Side-chain substitutions in a minibinder against a Dabb family protein

The starting design is a 70-residue minibinder that lays two helices against a largely helical, mostly nonpolar surface of its target, a Dabb family protein from Microbacteriaceae.

Target sequence: MIRHVVMFKFADTFTAPLQQQWLAGLDTLVGQVPGLRSLSVGRDVLGSERSWNVALVAEFDTLAQVAGYATHPLHLPLIALSGPNCDDIVSVDYEWPDHTEMETKR

Starting design: SEAARRMRERITVWAHRSLRKRARHRARVRQMLADGEITPREFEIRMGKSGARVLQLRIILAQTAREARQ

Predicted starting complex, target first:
Amino acid sequence: MIRHVVMFKFADTFTAPLQQQWLAGLDTLVGQVPGLRSLSVGRDVLGSERSWNVALVAEFDTLAQVAGYATHPLHLPLIALSGPNCDDIVSVDYEWPDHTEMETKR
Amino acid sequence: SEAARRMRERITVWAHRSLRKRARHRARVRQMLADGEITPREFEIRMGKSGARVLQLRIILAQTAREARQ
């Protein structure tokens, strides 16, 4: 299983209505994107100097399904909302659950 | 609407800028392979990831252009 983690730093152009449209769209993806088992998106509550605005954590069955998500028709409009309205976006894709457990079972 | 038109223009500018960034990145990865800084396997992985991003941006750009003609 793959955990897809994304953090978003908003630009001033990402207005509240656009953010709401984007969040509502993200909420529709589970059950419609192949292999997407869960998606959690949440606003930062700390507000520190190092804090960005939103984190997204999604879980996929396979790395191939993460790749398919990149061009999925339901995801593309959401990228068109976040991409031009964020100062930065970063991501990590890692194996889940713990690699130690997987090594033991092999 | 005017807001929708301005948003489509912002998407178009962002997509073209992002594609230029991807082109520079791909040129850099090709040079790294040529210089022996990465293996052919590492090259294939990096080019595959970059290629998926290029496709994503091109689809968004095409959709945005189609909507502008509506």
């Amino acid at each position: 299983m793959i955990r897809h983690v994304v953090m978003f730093k908003f630009a001033d152009t990402f207005t509240a209505p656009l953010q709401q449209q984007w969040l509502a769209g993200l909420d529709t993806l589970v059950g419609q994107v192949p292999g997407l088992r869960s998606l959690s998106v949440g606003r930062d509550v700390l507000g520190s100097e190092r804090s960005w605005n939103v984190a997204l954590v999604a879980e996929f069955d396979t790395l191939a399904q993460v790749a398919g998500y990149a061009t999925h028709p339901l995801h593309l409009p959401l990228i068109a909302l976040s991409g031009p309205n964020c100062d930065d976006i970063v991501s990590v894709d890692y194996e889940w659950p713990d690699h130690t457990e997987m090594e033991t079972k092999r | 609407s005017e807001a929708a038109r301005r948003m489509r223009e912002r998407i178009t500018v962002w997509a073209h800028r992002s594609l230029r960034k991807r082109a520079r990145h791909r040129a850099r990865v090709r040079q790294m392979l040529a210089d022996g800084e990465i293996t052919p396997r590492e090259f294939e992985i990096r080019m595959g990831k970059s290629g998926a991003r290029v496709l994503q941006l091109r689809i968004i750009l095409a959709q945005t252009a189609r909507e502008a003609r509506q």

From the binder's first helix, Met7 rests on target Leu81 and Ile11 on target Ala80, while Trp14 covers target Ile79, Gly83 and Pro84 and forms a hydrogen bond to the Gly83 backbone. From the second helix, Gln56 forms a hydrogen bond to the backbone of target Ala70 and lies against target Leu76 and Ile79. Around it, binder Leu55 meets target Thr71, Ile59 spans target Thr71 and Leu76, and Ile60 touches target Leu76 and Ile79. All structures and effects on binding described here are computed, not measured. Each variant is compared with its parent, the best design up to that point.

The first variant evaluated is W14M/Q56M, and it is predicted to be a far looser binder than the parent. It cannot be placed on the target with confidence. Methionine offers neither the broad ring that binder Trp14 lays over target Pro84 nor the polar groups with which Trp14 and Gln56 can bond to the target backbone. Either loss could be responsible, since the substitutions come together.

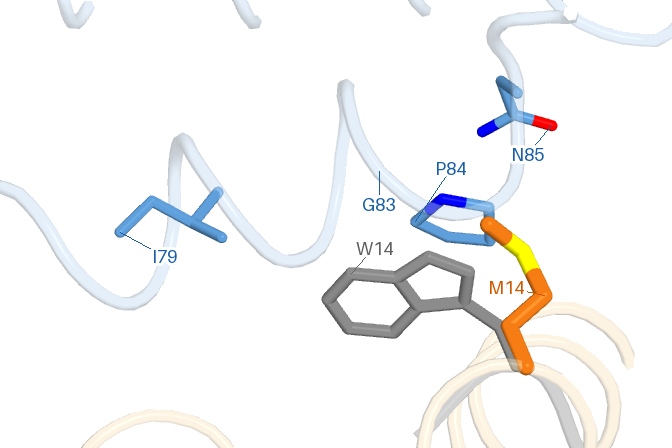
W14M laid onto the parent's pose, with the old side chain gray, the new one orange, and target Ile79, Gly83, Pro84 and Asn85 blue. Throughout, dashed lines are the polar contacts of just the one model drawn; a bond that most other predictions lack is treated as absent in the text.

A3E has essentially no effect on predicted binding. Position 3 lies near the start of the binder's first helix, and neither alanine nor glutamate makes a lasting contact with the target. The added charge presumably stays in solvent, and the starting design remains the parent.

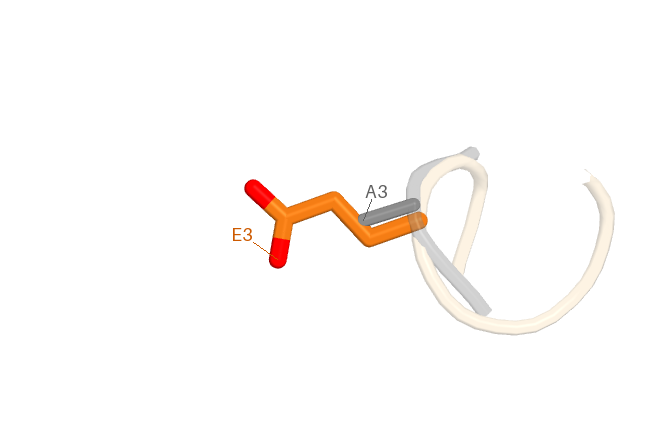
A3E, with no target residue close enough to be drawn.

For the V13P/I59L variant, the modelled strength of binding stays about the same. Binder Leu59 meets target Thr71 and Leu76 as isoleucine does, and position 13 has no steady contact before or after. Proline usually strains a helix, which may explain why binder Trp14 loses target Ile79 while binder Met7 gains target Leu18. Neither substitution is carried forward from this variant.

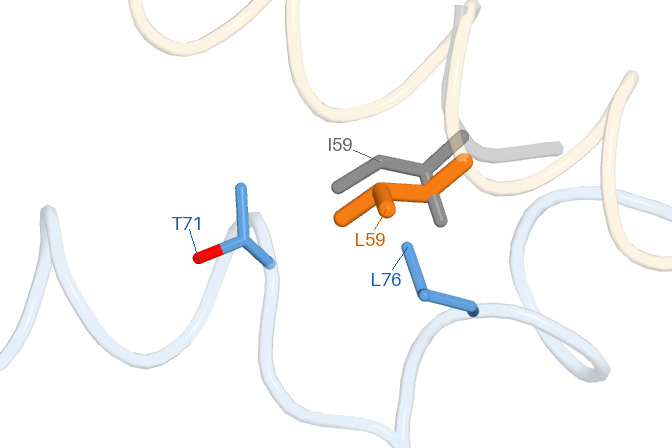
I59L beside target Thr71 and Leu76.

With M7H/Q56L on the binder, predicted affinity falls far below the parent's, and no reliable binding arrangement emerges. Histidine brings a polar ring to the position that rests on target Leu81, while leucine removes the amide suited to bonding with the backbone of target Ala70. Both are plausible mismatches, but their shares cannot be separated.

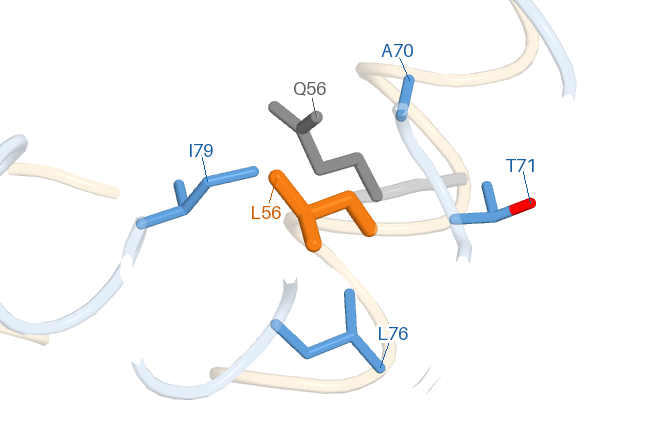
Q56L with target Ala70, Thr71, Leu76 and Ile79.

When R10K is evaluated, the result is predicted to be a looser binder than the parent. Arg10, on the binder's first helix, only grazes the target loop residues Thr13, Pro84 and Asn85. Lysine forms hydrogen bonds to Thr13 and Asn85 and leans on Pro84, but binder Met7 comes away from target Leu81. The local gains do not explain the decline, although the lost nonpolar contact may contribute.

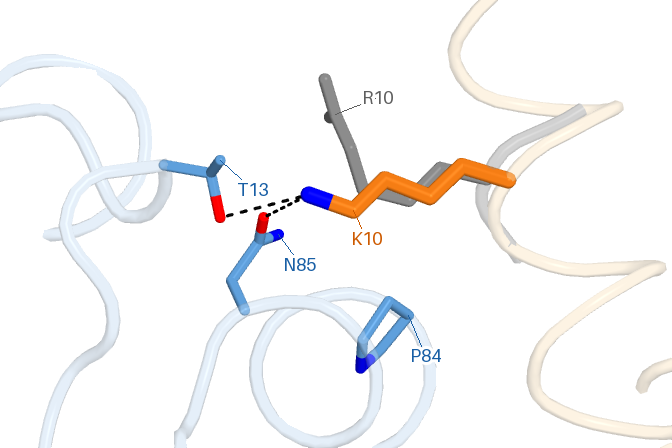
R10K near target Thr13, Pro84 and Asn85.

K49M greatly improves predicted binding. Lys49, on the binder's second helix, has no stable partner on the target, whereas methionine settles against target Val66 and Ala67. The likely reason is that a flexible, uncharged side chain can cover this nonpolar patch without the cost of burying a charge. Elsewhere, binder Arg10 gains contact with target Thr13, and binder Ile11 loses target Ala80. This variant becomes the parent.

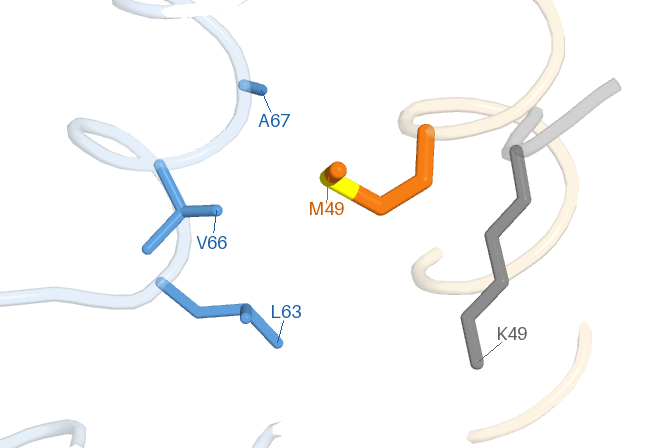
K49M with target Leu63, Val66 and Ala67.

For the M7K/W14Y variant, the computed strength of binding shrinks sharply, and its position on the target becomes uncertain. Lysine introduces a charge where binder Met7 meets target Leu81. Tyrosine keeps position 14 aromatic, but its smaller ring and differently placed donor may fail to reproduce tryptophan's fit at target Ile79, Gly83 and Pro84. Neither substitution can be blamed alone.

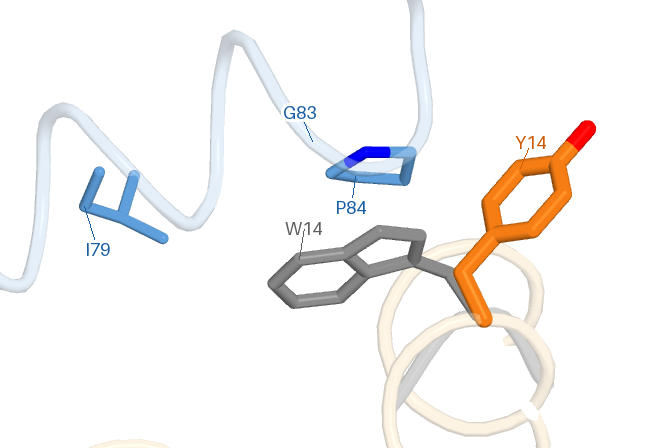
W14Y laid onto the parent's pose, with target Ile79, Gly83 and Pro84.

With I60M, expected affinity is greatly decreased relative to the parent. Binder Ile60 sits on target Leu76 and Ile79, and methionine keeps Leu76 but exchanges Ile79 for Ala80. Along the same binder helix, Ala52, Leu55 and Gln56 lose their packing against target Ala67, Thr71 and Ala70, respectively. The longer, unbranched side chain seems to disturb the seating of the helix, suggesting that nonpolar character alone is insufficient here.

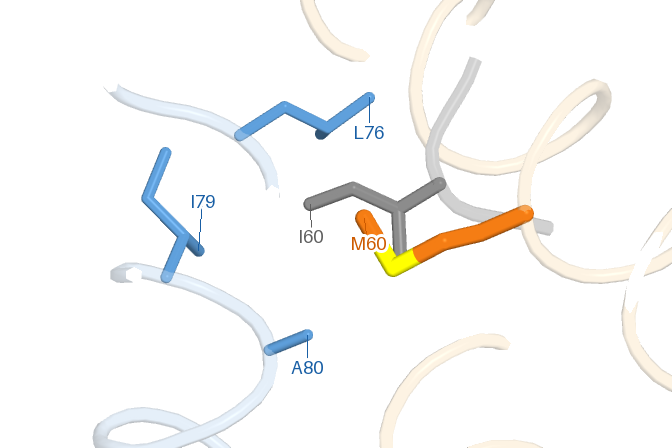
I60M beside target Leu76, Ile79 and Ala80.

The next variant evaluated is A3E/I59L, which is predicted to bind about as tightly as the parent. Binder position 3 again has no steady target contact. In this parent, binder Ile59 rests only on target Leu76, and leucine reaches target Thr71 as well. That extra contact brings no evident benefit in this pairing, and the K49M design remains the parent.

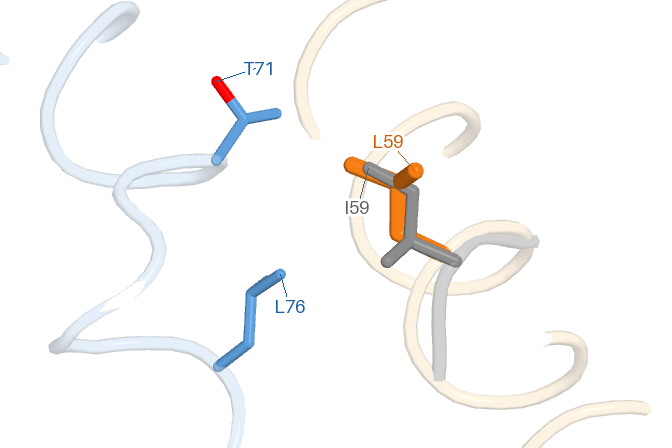
I59L with target Thr71 and Leu76.

R10E weakens modelled binding. In the parent, binder Arg10 lies against target Thr13 and forms a hydrogen bond to target Asn85. Glutamate keeps neither interaction and merely brushes target Pro84, although binder Ile59 gains target Thr71. Since lysine also fares worse despite keeping the positive charge, the preference probably involves arginine's reach or its guanidinium group.

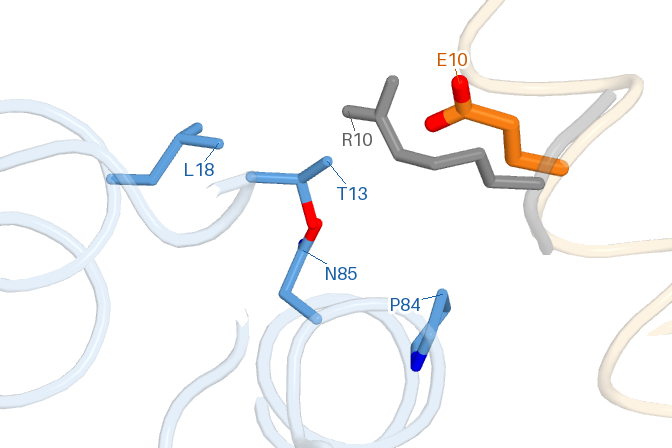
R10E with target Thr13, Leu18, Pro84 and Asn85.

For the I45V/I60V variant, the predicted strength of binding declines. Each substitution trims a carbon from a side chain on the binder's second helix. Ile45 packs against target Leu63, which Val45 scarcely reaches, and the hold of Ile60 on target Leu76 and Ile79 gives way to glancing contact with Leu76 and Ala80. Valine appears too short at one or both sites.

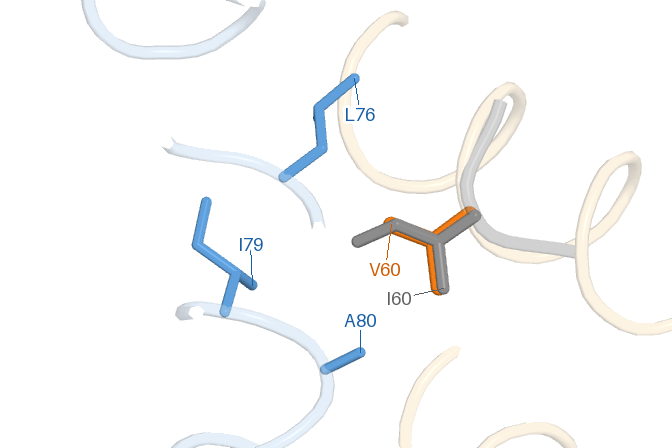
I60V near target Leu76, Ile79 and Ala80.

With I60K on the binder, computed affinity drops steeply, and the complex can no longer be modelled with confidence. In the parent's arrangement, lysine would bring a charged group toward target Leu76 and Ile79, whose hydrocarbon side chains cannot compensate for the water it must shed. Together with the methionine and valine variants, this suggests that position 60 depends on both the shape and the nonpolar character of isoleucine.

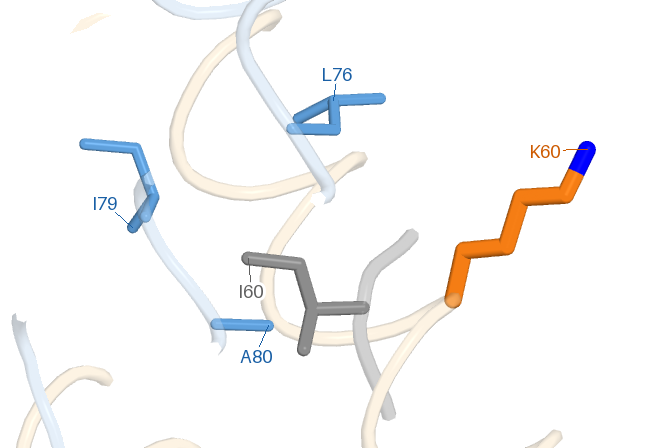
I60K laid onto the parent's pose, with target Leu76, Ile79 and Ala80.

Evaluation of Q56F yields a binder predicted to be much looser than the parent. Phenylalanine cannot make glutamine's hydrogen bond to the backbone of target Ala70, and the binder shifts so that the ring lies on target Leu76 and Ala80. Binder Arg53 now bonds to that backbone, while binder Ile11 and Ala52 find target Pro84 and Thr71. However, binder Met49, Ala52 and Leu55 lose target Val66, Ala67 and Thr71, respectively. Gln56 therefore seems to help keep the second helix in register.

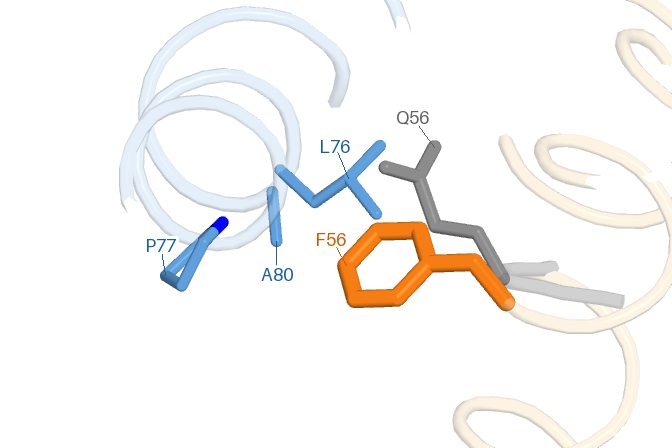
Q56F with the parent laid onto the new pose, showing target Leu76, Pro77 and Ala80.

L55Q/Q56R weakens predicted binding. Binder Gln55 retains leucine's contact with target Thr71. Binder Arg56 lies along target Ala70, Thr71 and Ile79 but lacks the backbone hydrogen bond, and both it and binder Ile60 lose target Leu76. The penalty is smaller than for Q56F, perhaps because a flexible side chain is easier to accommodate than a ring, though the substitution at position 55 clouds the comparison.

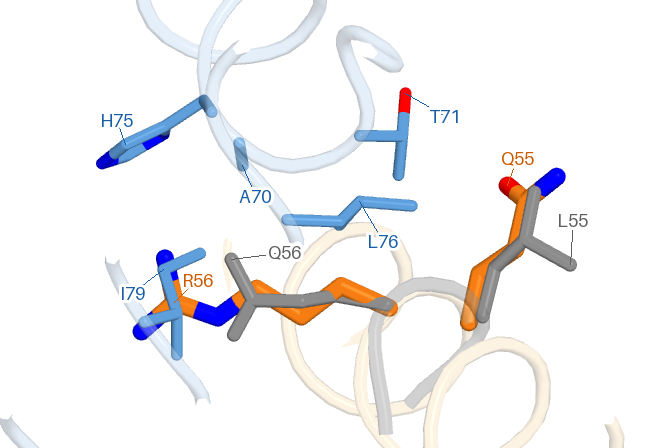
L55Q/Q56R with target Ala70, Thr71, His75, Leu76 and Ile79.

For the W14M/Q56V variant, the expected strength of binding falls greatly, and no dependable pose is found. As in W14M/Q56M, the binder gives up the residues that bond to the target backbone at Gly83 and Ala70, and the smaller replacements probably cover target Ile79 less well. The presence of binder Met49 does not make up for the combined loss.

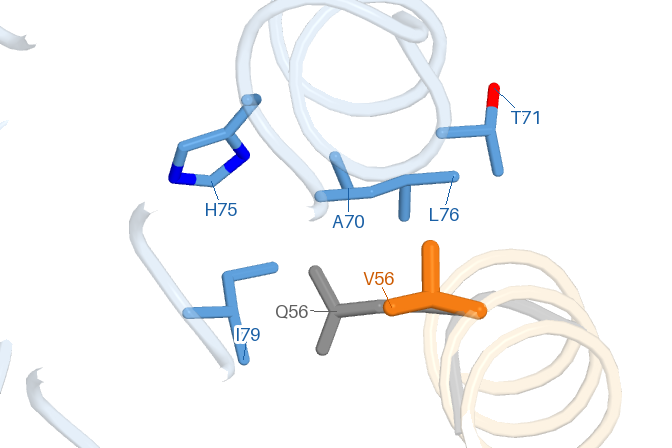
Q56V among target Ala70, Thr71, His75, Leu76 and Ile79.

With G48T/I59L, predicted affinity is increased relative to the parent. Binder Leu59 adds target Thr71 to the contact with Leu76, and binder Ile11 regains target Ala80. Position 48, on the binder's second helix, makes no steady target contact as glycine or threonine. Because the earlier variants containing I59L are neutral, the Thr71 contact is an incomplete explanation. Replacing a flexible glycine may steady the helix, but no variant tests G48T alone. Both substitutions join K49M in the new parent.

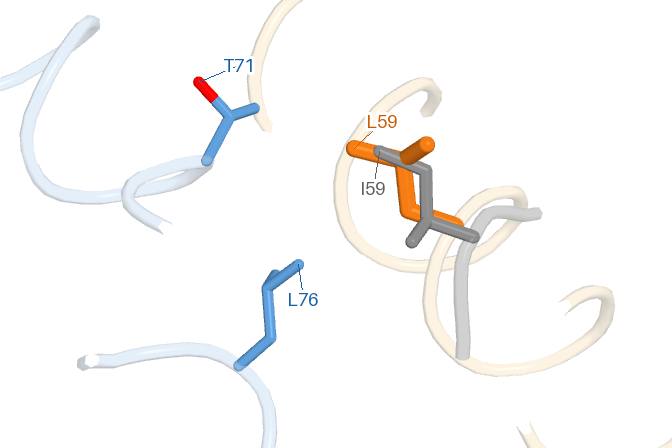
I59L shown against target Thr71 and Leu76.

When M7R/Q56I is evaluated, the resulting design is predicted to bind far more loosely than this parent. Binder Met7 only skims the target here, and arginine makes no lasting contact. Binder Ile56 touches target Ala70, Thr71, Leu76 and Ile79 but forms no backbone hydrogen bond. Binder Ile11 moves from target Ala80 to Pro84, binder Ile60 picks up Ala80, and binder Ala52 and Leu55 lose target Ala67 and Thr71. The resemblance to Q56F points toward position 56, without excluding a cost from M7R.

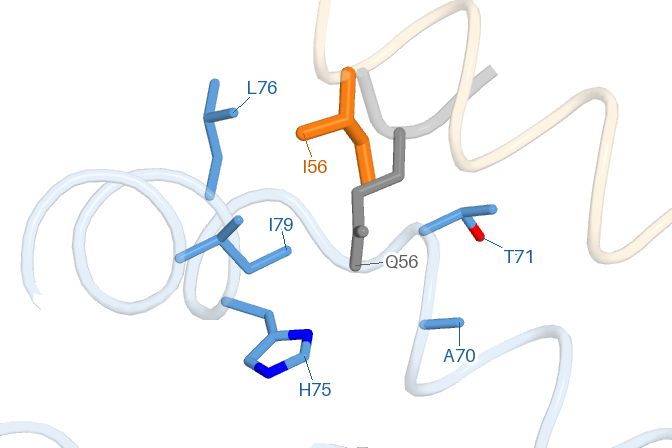
Q56I with target Ala70, Thr71, His75, Leu76 and Ile79.

L59V weakens computed binding. Valine still touches target Leu76 but loses target Thr71, and on the binder's first helix Ile11 leaves target Ala80 as Met7 regains target Leu81. The shorter side chain probably cannot span the surface that leucine covers, and the parent keeps Leu59.

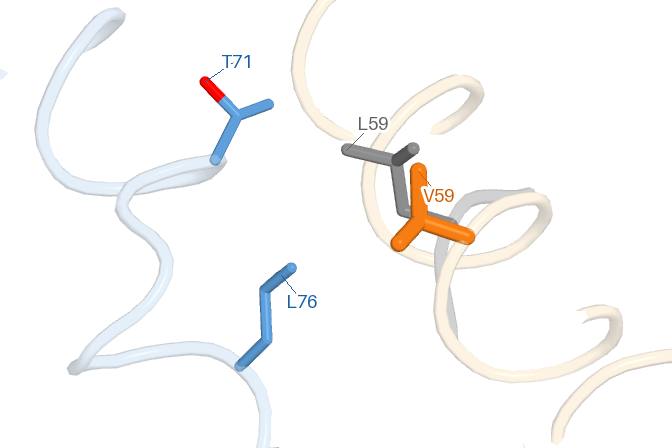
L59V beside target Thr71 and Leu76.

The best design overall is G48T/K49M/I59L, which has a confidently modelled interface and is predicted to bind far better than the starting design.

Final design: SEAARRMRERITVWAHRSLRKRARHRARVRQMLADGEITPREFEIRMTMSGARVLQLRLILAQTAREARQ

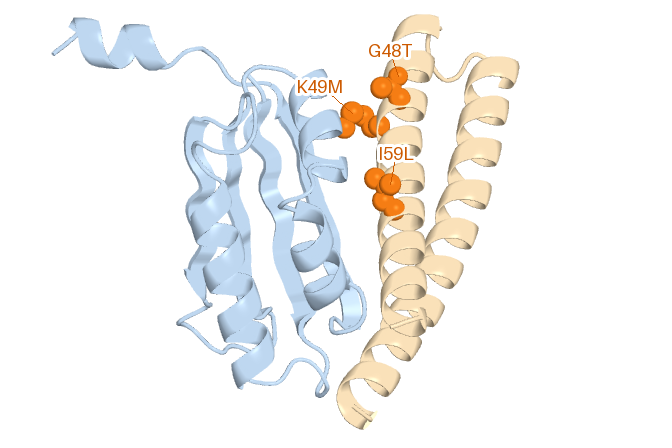
The whole final complex, with the target pale blue, the binder pale orange and the G48T/K49M/I59L side chains as orange spheres.

The predictions favor a binder whose second helix presents closely fitted nonpolar side chains to the target surface from Leu63 to Ile79. The clearest gain comes from methionine in place of lysine at binder position 49, which in the final design covers target Leu63, Val66 and Ala67. Binder Ala52 and Leu55 continue the contact over target Ala67 and Thr71, Leu59 bridges target Thr71 and Leu76, and Ile60 fits target Leu76 and Ile79. Leucine's advantage at position 59 appears only alongside Thr48. Within this nonpolar face, the predictions favor glutamine at position 56, probably because it combines packing with a hydrogen bond to the backbone of target Ala70.

On the binder's first helix, they favor keeping arginine at position 10 near the target loops and tryptophan at position 14 over target Gly83 and Pro84, although the evidence for tryptophan comes only from paired substitutions. They disfavor nonpolar replacements for binder Gln56, methionine or lysine at position 60, and shortening to valine at position 59 or at positions 45 and 60 together. The substitutions tried at binder positions 3 and 13, which make no steady contact with the target, appear to matter little to predicted binding.